User: What surface does this minibinder cover on its target, a putative GNAT-family acetyltransferase from Streptococcus?

Target sequence: MLYREIQDSDIERLEELYQKEKWTSFKSHMIQSLKDKSHWVIAEEDGNICGFARYITDGVLTVYLCELIVATDFRQQGIGRSLIQEIFSRHVGLRIDLASFNDDFYDRLSFRKIGSAYRNYGERNTDS

Starting binder: NEEKTFTKRIDNATITIIIRDGRSLILVKRDYEPDLEEMYKVNQKLREYAKRVLRENGLEYKAQ

A model of the two together, with the target as the first chain:
């Protein structure tokens, strides 16, 4: 298993992985826009993308893990754990914060629940 | 073909650097969860040690 940086040739396959997880807003043009504005770890074996992580960081204290996806056919092989370990290895001493949609997974990876996650898209237009 | 492992205790943290086949893996274990100031100070020392070990072994520490 190789853990590497994102390449332009990955984008179409990454869209497929996002779609399979029902993250339908992550189209190729959006992934292209995010590619150079985020950090990525790609898990690859024999030309196949087995999983990936996208994150942002201040480089001083915190990594915020935006998405962590393991392809269905490659689950239960420790790839999610290895992706997290790669992030820690690349950002020595930084903590990883996230909003969990799978508490059991992150509990097994020694994450501690520290609070609630909130999302706001700004004020809504209520003119009806 | 050879794996090299470097381990050092720095304050409340233990850093381990594993080098094999031109790649590195860096692991940090802590005695306890540090507060913000401890993280800032200890992380600087951890990064400096990691940079030195990697350079001495023909590698470069790259934060993304």
């Amino acid at each position: 298993m190789l853990y590497r940086e994102i390449q332009d040739s990955d984008i179409e396959r990454l869209e497929e992985l996002y779609q399979k997880e029902k993250w339908t807003s992550f189209k190729s043009h959006m992934i292209q826009s995010l590619k150079d504005k985020s950090h990525w770890v790609i898990a690859e074996e024999d030309g196949n993308i087995c999983g990936f992580a996208r994150y942002i960081t201040d480089g001083v204290l915190t990594v915020y893990l935006c998405e962590l996806i393991v392809a269905t056919d490659f689950r239960q092989q420790g790839i999610g754990r290895s992706l997290i370990q790669e992030i820690f290895s690349r950002h020595v001493g930084l903590r990883i914060d996230l909003a969990s949609f799978n508490d059991d997974f992150y509990d097994r990876l020694s994450f501690r629940k520290i609070g609630s996650a909130y999302r706001n898209y700004g004020e809504r237009n209520t003119d009806s | 073909n050879e794996e090299k492992t470097f381990t050092k205790r720095i304050d409340n943290a233990t850093i381990t650097i594993i080098i094999r086949d031109g790649r590195s893996l860096i692991l940090v274990k802590r005695d306890y969860e540090p507060d913000l100031e401890e993280m800032y100070k200890v992380n600087q020392k951890l990064r400096e040690y990691a940079k030195r070990v990697l350079r001495e072994n023909g590698l470069e520490y790259k934060a993304q």

Model: It covers a target helix carrying Gln85 and Ser89, the following loop with Val92 and Gly93, and neighbors including Val60, Leu61, Arg95 and Arg112. The binder approaches with its third strand, its helix and its loops. All structures and binding effects here are computed, with no experimental measurements behind them.

User: Taking the starting binder as the running best, what do Ile26→Thr and Arg30→Met in its third strand do?

Model: The candidate ranks lower and has no reliable pose. Ile26 lies against the target's Ser89 and Val92, while Arg30 hydrogen-bonds to the target's Gly93 backbone. Threonine offers less nonpolar surface and methionine cannot donate that bond, so either could be responsible.

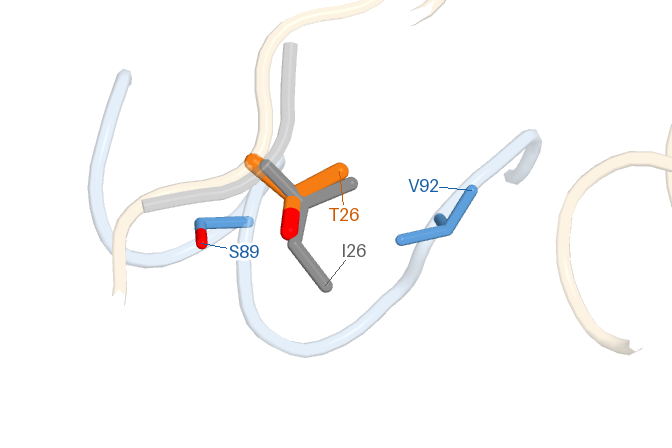
Ile26→Thr beside Ser89 and Val92, with the old side chain gray, the new one orange and target residues blue. The close-ups each come from a single predicted structure, whose polar contacts are dashed; the text follows the consensus of the predictions, so the two can differ.

User: How about Ser24→Thr in that strand, with Leu36→Asp in the helix?

Model: Predicted affinity is essentially unchanged, so neither is kept. Position 24 still only grazes the target's Ser89. Asp36 retains leucine's contact with the target's Leu61 and adds a salt bridge to Arg95, without a net benefit for the pair.

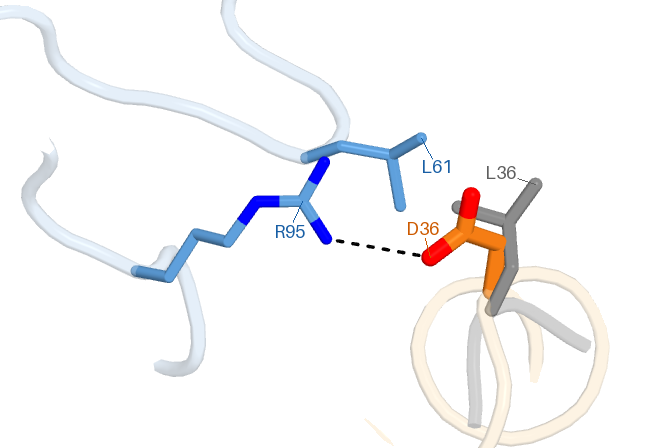
Leu36→Asp beside the target's Leu61 and Arg95.

User: And Lys51→Glu in the helix, with Ala63→Leu in the tail?

Model: This candidate scores above the start and becomes the running best. Position 51 makes no lasting target contact either way. Leu63 brushes the target's Ser89, Arg90 and Val92, where alanine brushes only Arg90, and binder Gln64 gains a backbone hydrogen bond with Arg90. The tail may sit better, though neither substitution is tested alone.

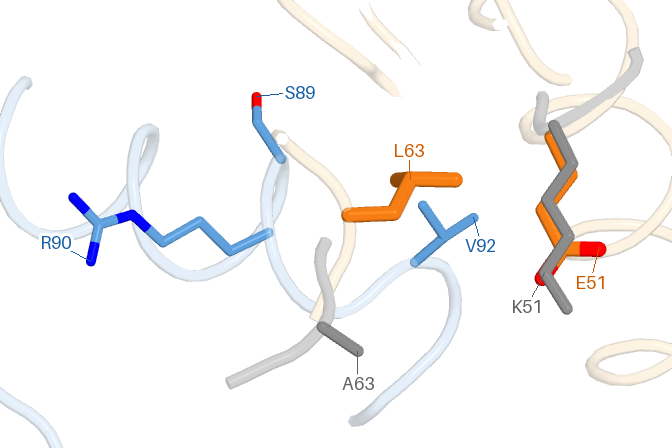
Ala63→Leu and Lys51→Glu, with the target's Ser89, Arg90 and Val92.

User: What follows from Leu25→Phe in the strand and Arg47→Glu in the helix?

Model: Predicted affinity decreases. Phenylalanine rests on the target's Gln85 as leucine does. Arg47 lightly touches the target's Gly59, Val60, Val92 and Leu94, but the shorter glutamate reaches only Val92. Binder Gln64 also loses its hydrogen bonds to Glu5 and Arg90, so the cost may be partly indirect.

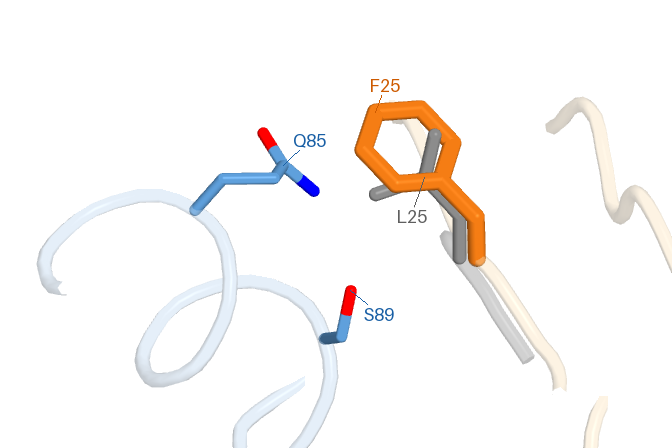
Leu25→Phe near the target's Gln85 and Ser89.

User: What about Lys62→Gln and Leu63→Asp in the tail?

Model: The calculation disfavors them. Position 62 still skims the target's Arg90, but Asp63 gives up leucine's light contacts, and binder Met39 loses contact with Arg95. A short, charged side chain plausibly suits the surface near the target's Val92 less well.

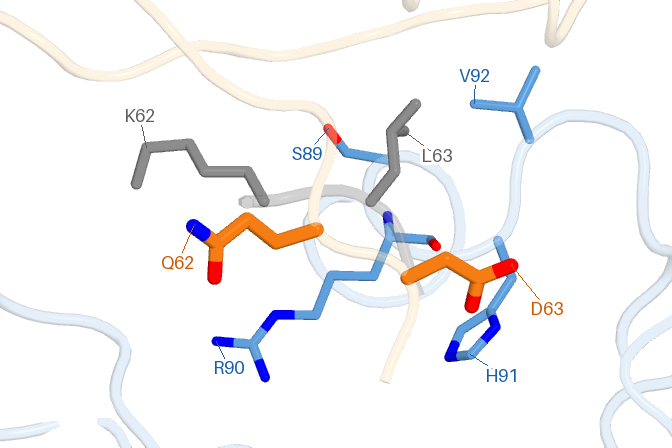
Leu63→Asp and Lys62→Gln, with the target's Ser89, Arg90, His91 and Val92.

User: What does Asn43→Leu do by itself in the helix?

Model: It ranks far lower, with no dependable pose. Asn43 sits against the target's Gly93 and hydrogen-bonds to its backbone. Leucine is similar in size but cannot make that bond, suggesting that this exposed backbone needs a polar partner.

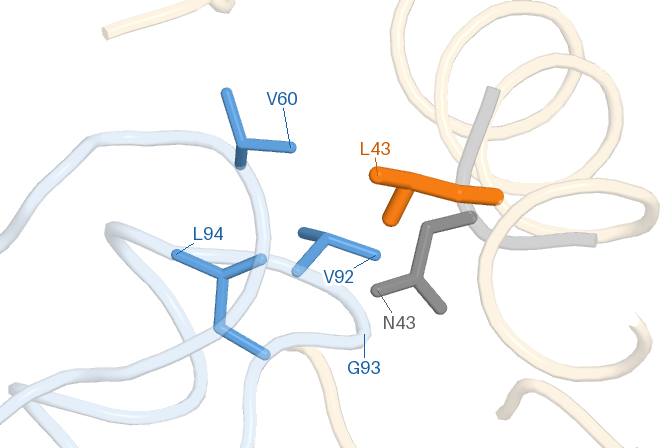
Asn43→Leu among the target's Val60, Val92, Gly93 and Leu94.

User: How do Ala50→Ile in the helix and Lys62→Ile in the tail fare?

Model: The candidate is predicted to bind much worse, and its placement is uncertain. Ala50 nestles against the target's Val92, whereas Lys62 hardly meets Arg90. Branched isoleucine may crowd Val92, although the tail substitution could contribute.

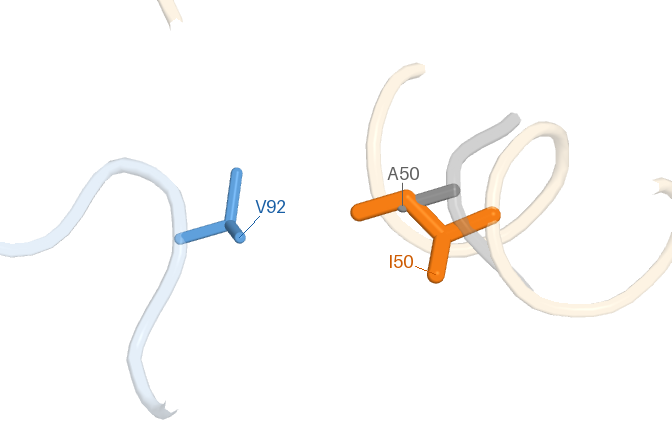
Ala50→Ile next to the target's Val92.

User: And Glu33→Tyr in a loop, with Gln64→Leu at the terminus?

Model: These score far below the running best, without a trustworthy pose. Glu33 forms a salt bridge with the target's Arg112, and Gln64 hydrogen-bonds to the target's Glu5 while lying against Arg90 and His91. Tyrosine lacks the charge and leucine the polar tip, so both losses may matter.

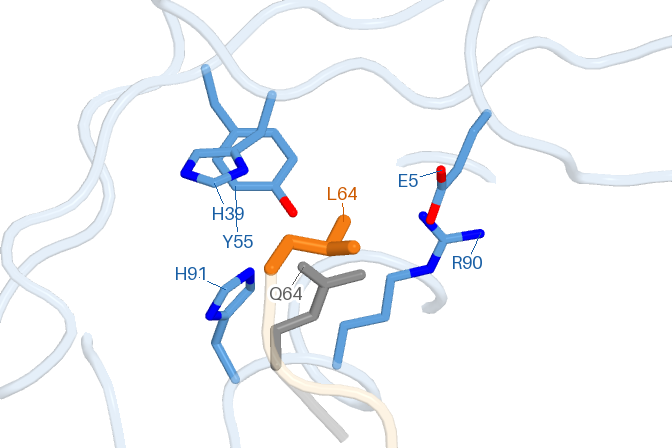
Gln64→Leu with the target's Glu5, His39, Tyr55, Arg90 and His91.

User: What if Asn43→Leu comes with Leu46→Val, a helical turn away?

Model: Predicted affinity falls sharply, and the pose is again unresolved. Leu46 only brushes the target's Val92 and Gly93, and shrinking it does nothing to replace asparagine's hydrogen bond.

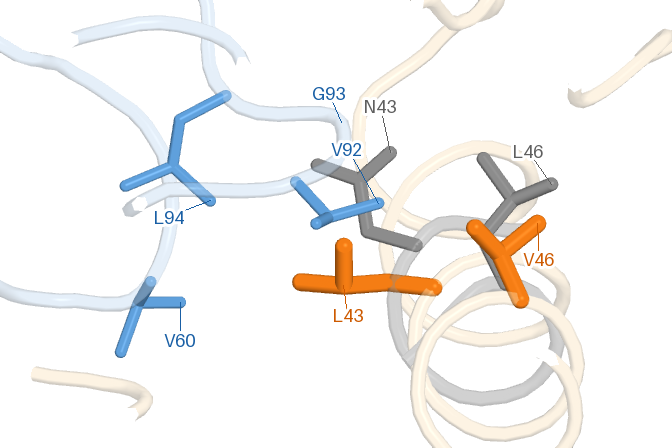
Asn43→Leu and Leu46→Val near the target's Val60, Val92, Gly93 and Leu94.

User: How about Asn43→His, with Arg23→Lys in the strand?

Model: The pair ranks lower and yields no reliable pose. Arg23 has only glancing contact with the target's Met1 and Leu2. Histidine can hydrogen-bond, but its ring may fit poorly against the target's Gly93. Position 43 seems to need asparagine's shape as well as its polarity, though Lys23 clouds that inference.

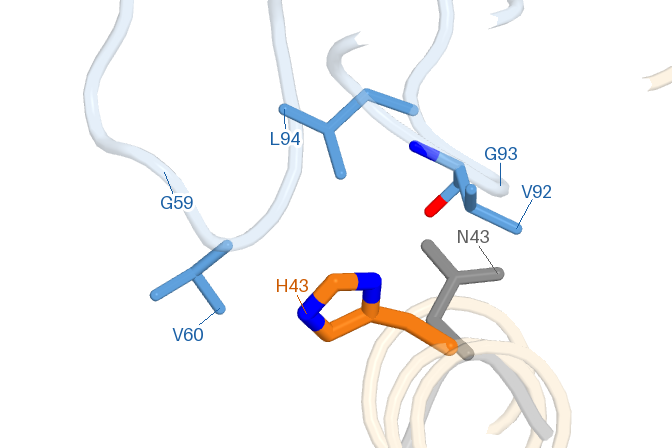
Asn43→His beside the target's Gly59, Val60, Val92, Gly93 and Leu94.

User: What happens with Leu36→Glu alone?

Model: Predicted affinity increases, making this the running best. Here Leu36 only grazes the target's Leu61 and Arg95, while glutamate lies against Leu61 and forms a salt bridge with Arg95. Aspartate makes the same contacts without a gain, so glutamate's extra reach may help, although that earlier candidate also differs elsewhere.

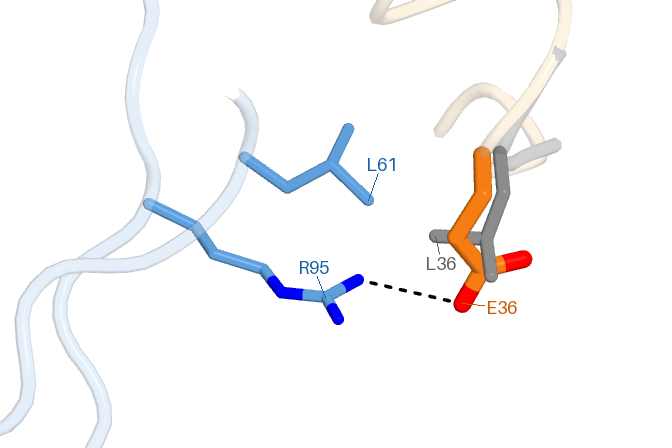
Leu36→Glu with the target's Leu61 and Arg95.

User: And Glu33→Gln in the loop, with Met39→Leu in the helix?

Model: That combination is disfavored by the calculation. Gln33 still touches the target's Arg112, but the neutral amide makes no salt bridge. Leu39 keeps methionine's contacts with the target's Leu61 and Arg95. The lost charge is the visible explanation, though leucine's different shape may also count.

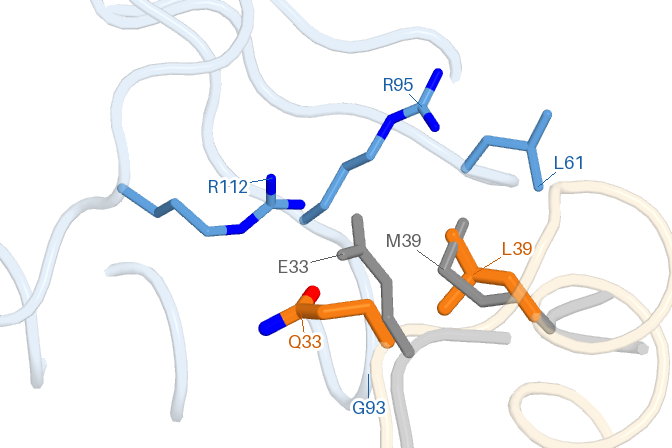
Met39→Leu and Glu33→Gln, with the target's Leu61, Gly93, Arg95 and Arg112.

User: What do Ser24→Pro and Gln64→Tyr do?

Model: They rank higher, and both carry forward. Proline, like serine, scarcely meets the target's Ser89. Tyr64 keeps the contacts with the target's Arg90 and His91, adds His39, and hydrogen-bonds to Glu5, which Gln64 no longer does in the preceding running best. Binder Tyr61 also gains a hydrogen bond to the target's Glu86. A ring with a polar tip seems to suit the terminus, but proline may share the credit.

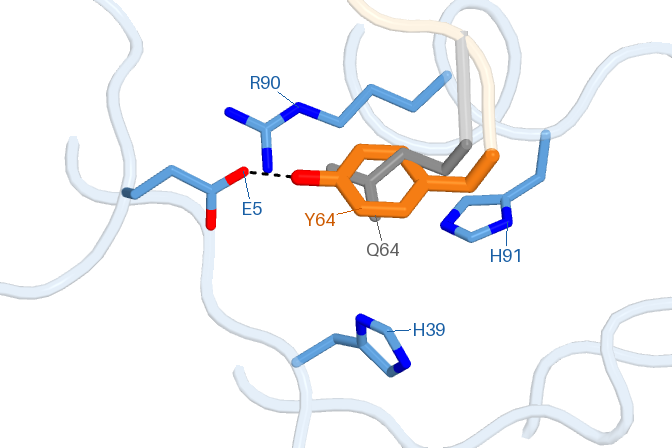
Gln64→Tyr among the target's Glu5, His39, Arg90 and His91.

User: What about Arg23→Trp and Leu25→Met in the strand?

Model: This candidate is predicted to bind better and takes over as the running best. Arg23 by now touches the target's Tyr3 and forms a salt bridge with Glu86. Tryptophan trades these for a hydrogen bond and close contact with Glu86, while Met25 stays on the target's Gln85. The broad ring or methionine's flexibility could improve the fit.

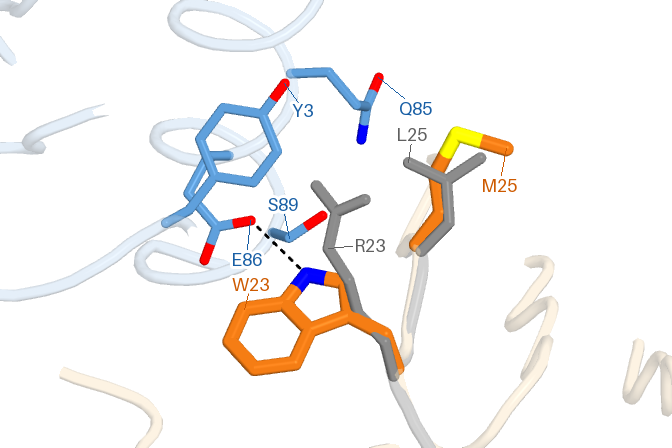
Arg23→Trp and Leu25→Met, with the target's Tyr3, Gln85, Glu86 and Ser89.

User: How do Leu46→Tyr in the helix and Tyr61→Met in the tail compare?

Model: They score far below the running best. Position 46 remains marginal at the target's Val92. Tyr61 hydrogen-bonds to the target's Glu86 and covers Ser89 and Arg90, whereas methionine merely brushes Val92. Binder Leu63 and Tyr64 lose contacts too, suggesting that Tyr61 steadies the tail, although Tyr46 may add to the cost.

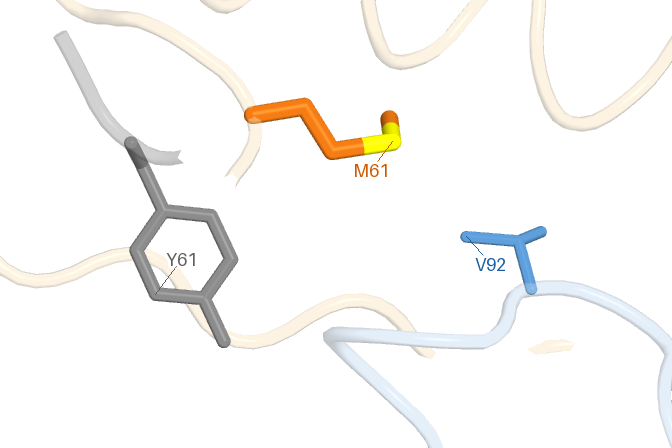
Tyr61→Met near the target's Val92, with the old binder laid onto the new pose.

User: And Pro24→Lys with Met39→Leu?

Model: Predicted affinity drops steeply. Lys24 only skims the target's Ser89, as proline does, while Leu39 keeps the target's Leu61 but loses Arg95. Binder Trp23 and Tyr61 both lose their hydrogen bonds to Glu86. Proline may help position its neighbors, but the two substitutions cannot be separated.

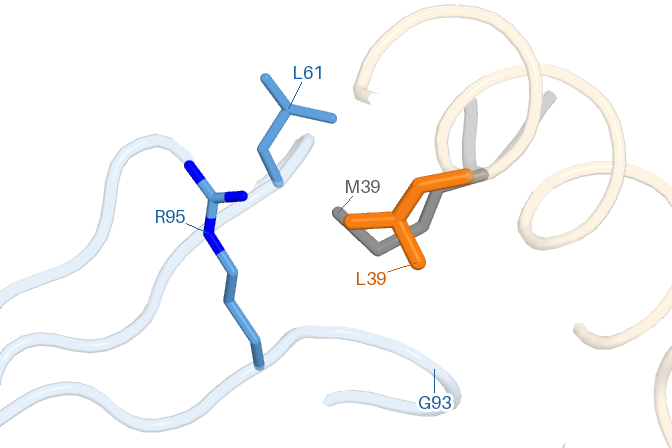
Met39→Leu with the target's Leu61, Gly93 and Arg95.

User: Which design ranks highest overall?

Model: The one combining Arg23→Trp, Ser24→Pro, Leu25→Met, Leu36→Glu, Lys51→Glu, Ala63→Leu and Gln64→Tyr. It ranks far above the start, with a confidently predicted interface.

Final binder: NEEKTFTKRIDNATITIIIRDGWPMILVKRDYEPDEEEMYKVNQKLREYAERVLRENGLEYKLY

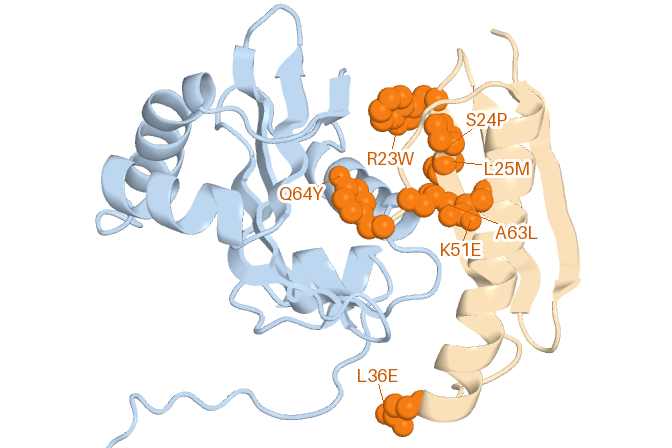
The whole final complex, with the target pale blue, the binder pale orange and side chains differing from the start as orange spheres.

User: So what does this target want from a binder?

Model: The predictions favor polar partners for the target's Gly93 backbone, supplied by binder Asn43 and Arg30, and glutamates at binder positions 33 and 36 facing Arg112 and Arg95. Nonpolar side chains complete the center: binder Ile26, Leu63 and the small Ala50 by the target's Val92, Met39 on Leu61, Tyr40 on Val60 and Met25 on Gln85. Ile26 also bonds through its backbone to the target helix.

At the edges, they favor rings that can hydrogen-bond, with binder Trp23 and Tyr61 at the target's Glu86, and Tyr64 at Glu5. Pro24 is worth keeping beside Trp23.

The clearest thing to avoid is replacing Asn43 with leucine. Paired substitutions also argue, less directly, against histidine there, neutralizing Glu33, enlarging Ala50, putting leucine at 39 or aspartate at 63, and removing Tyr61.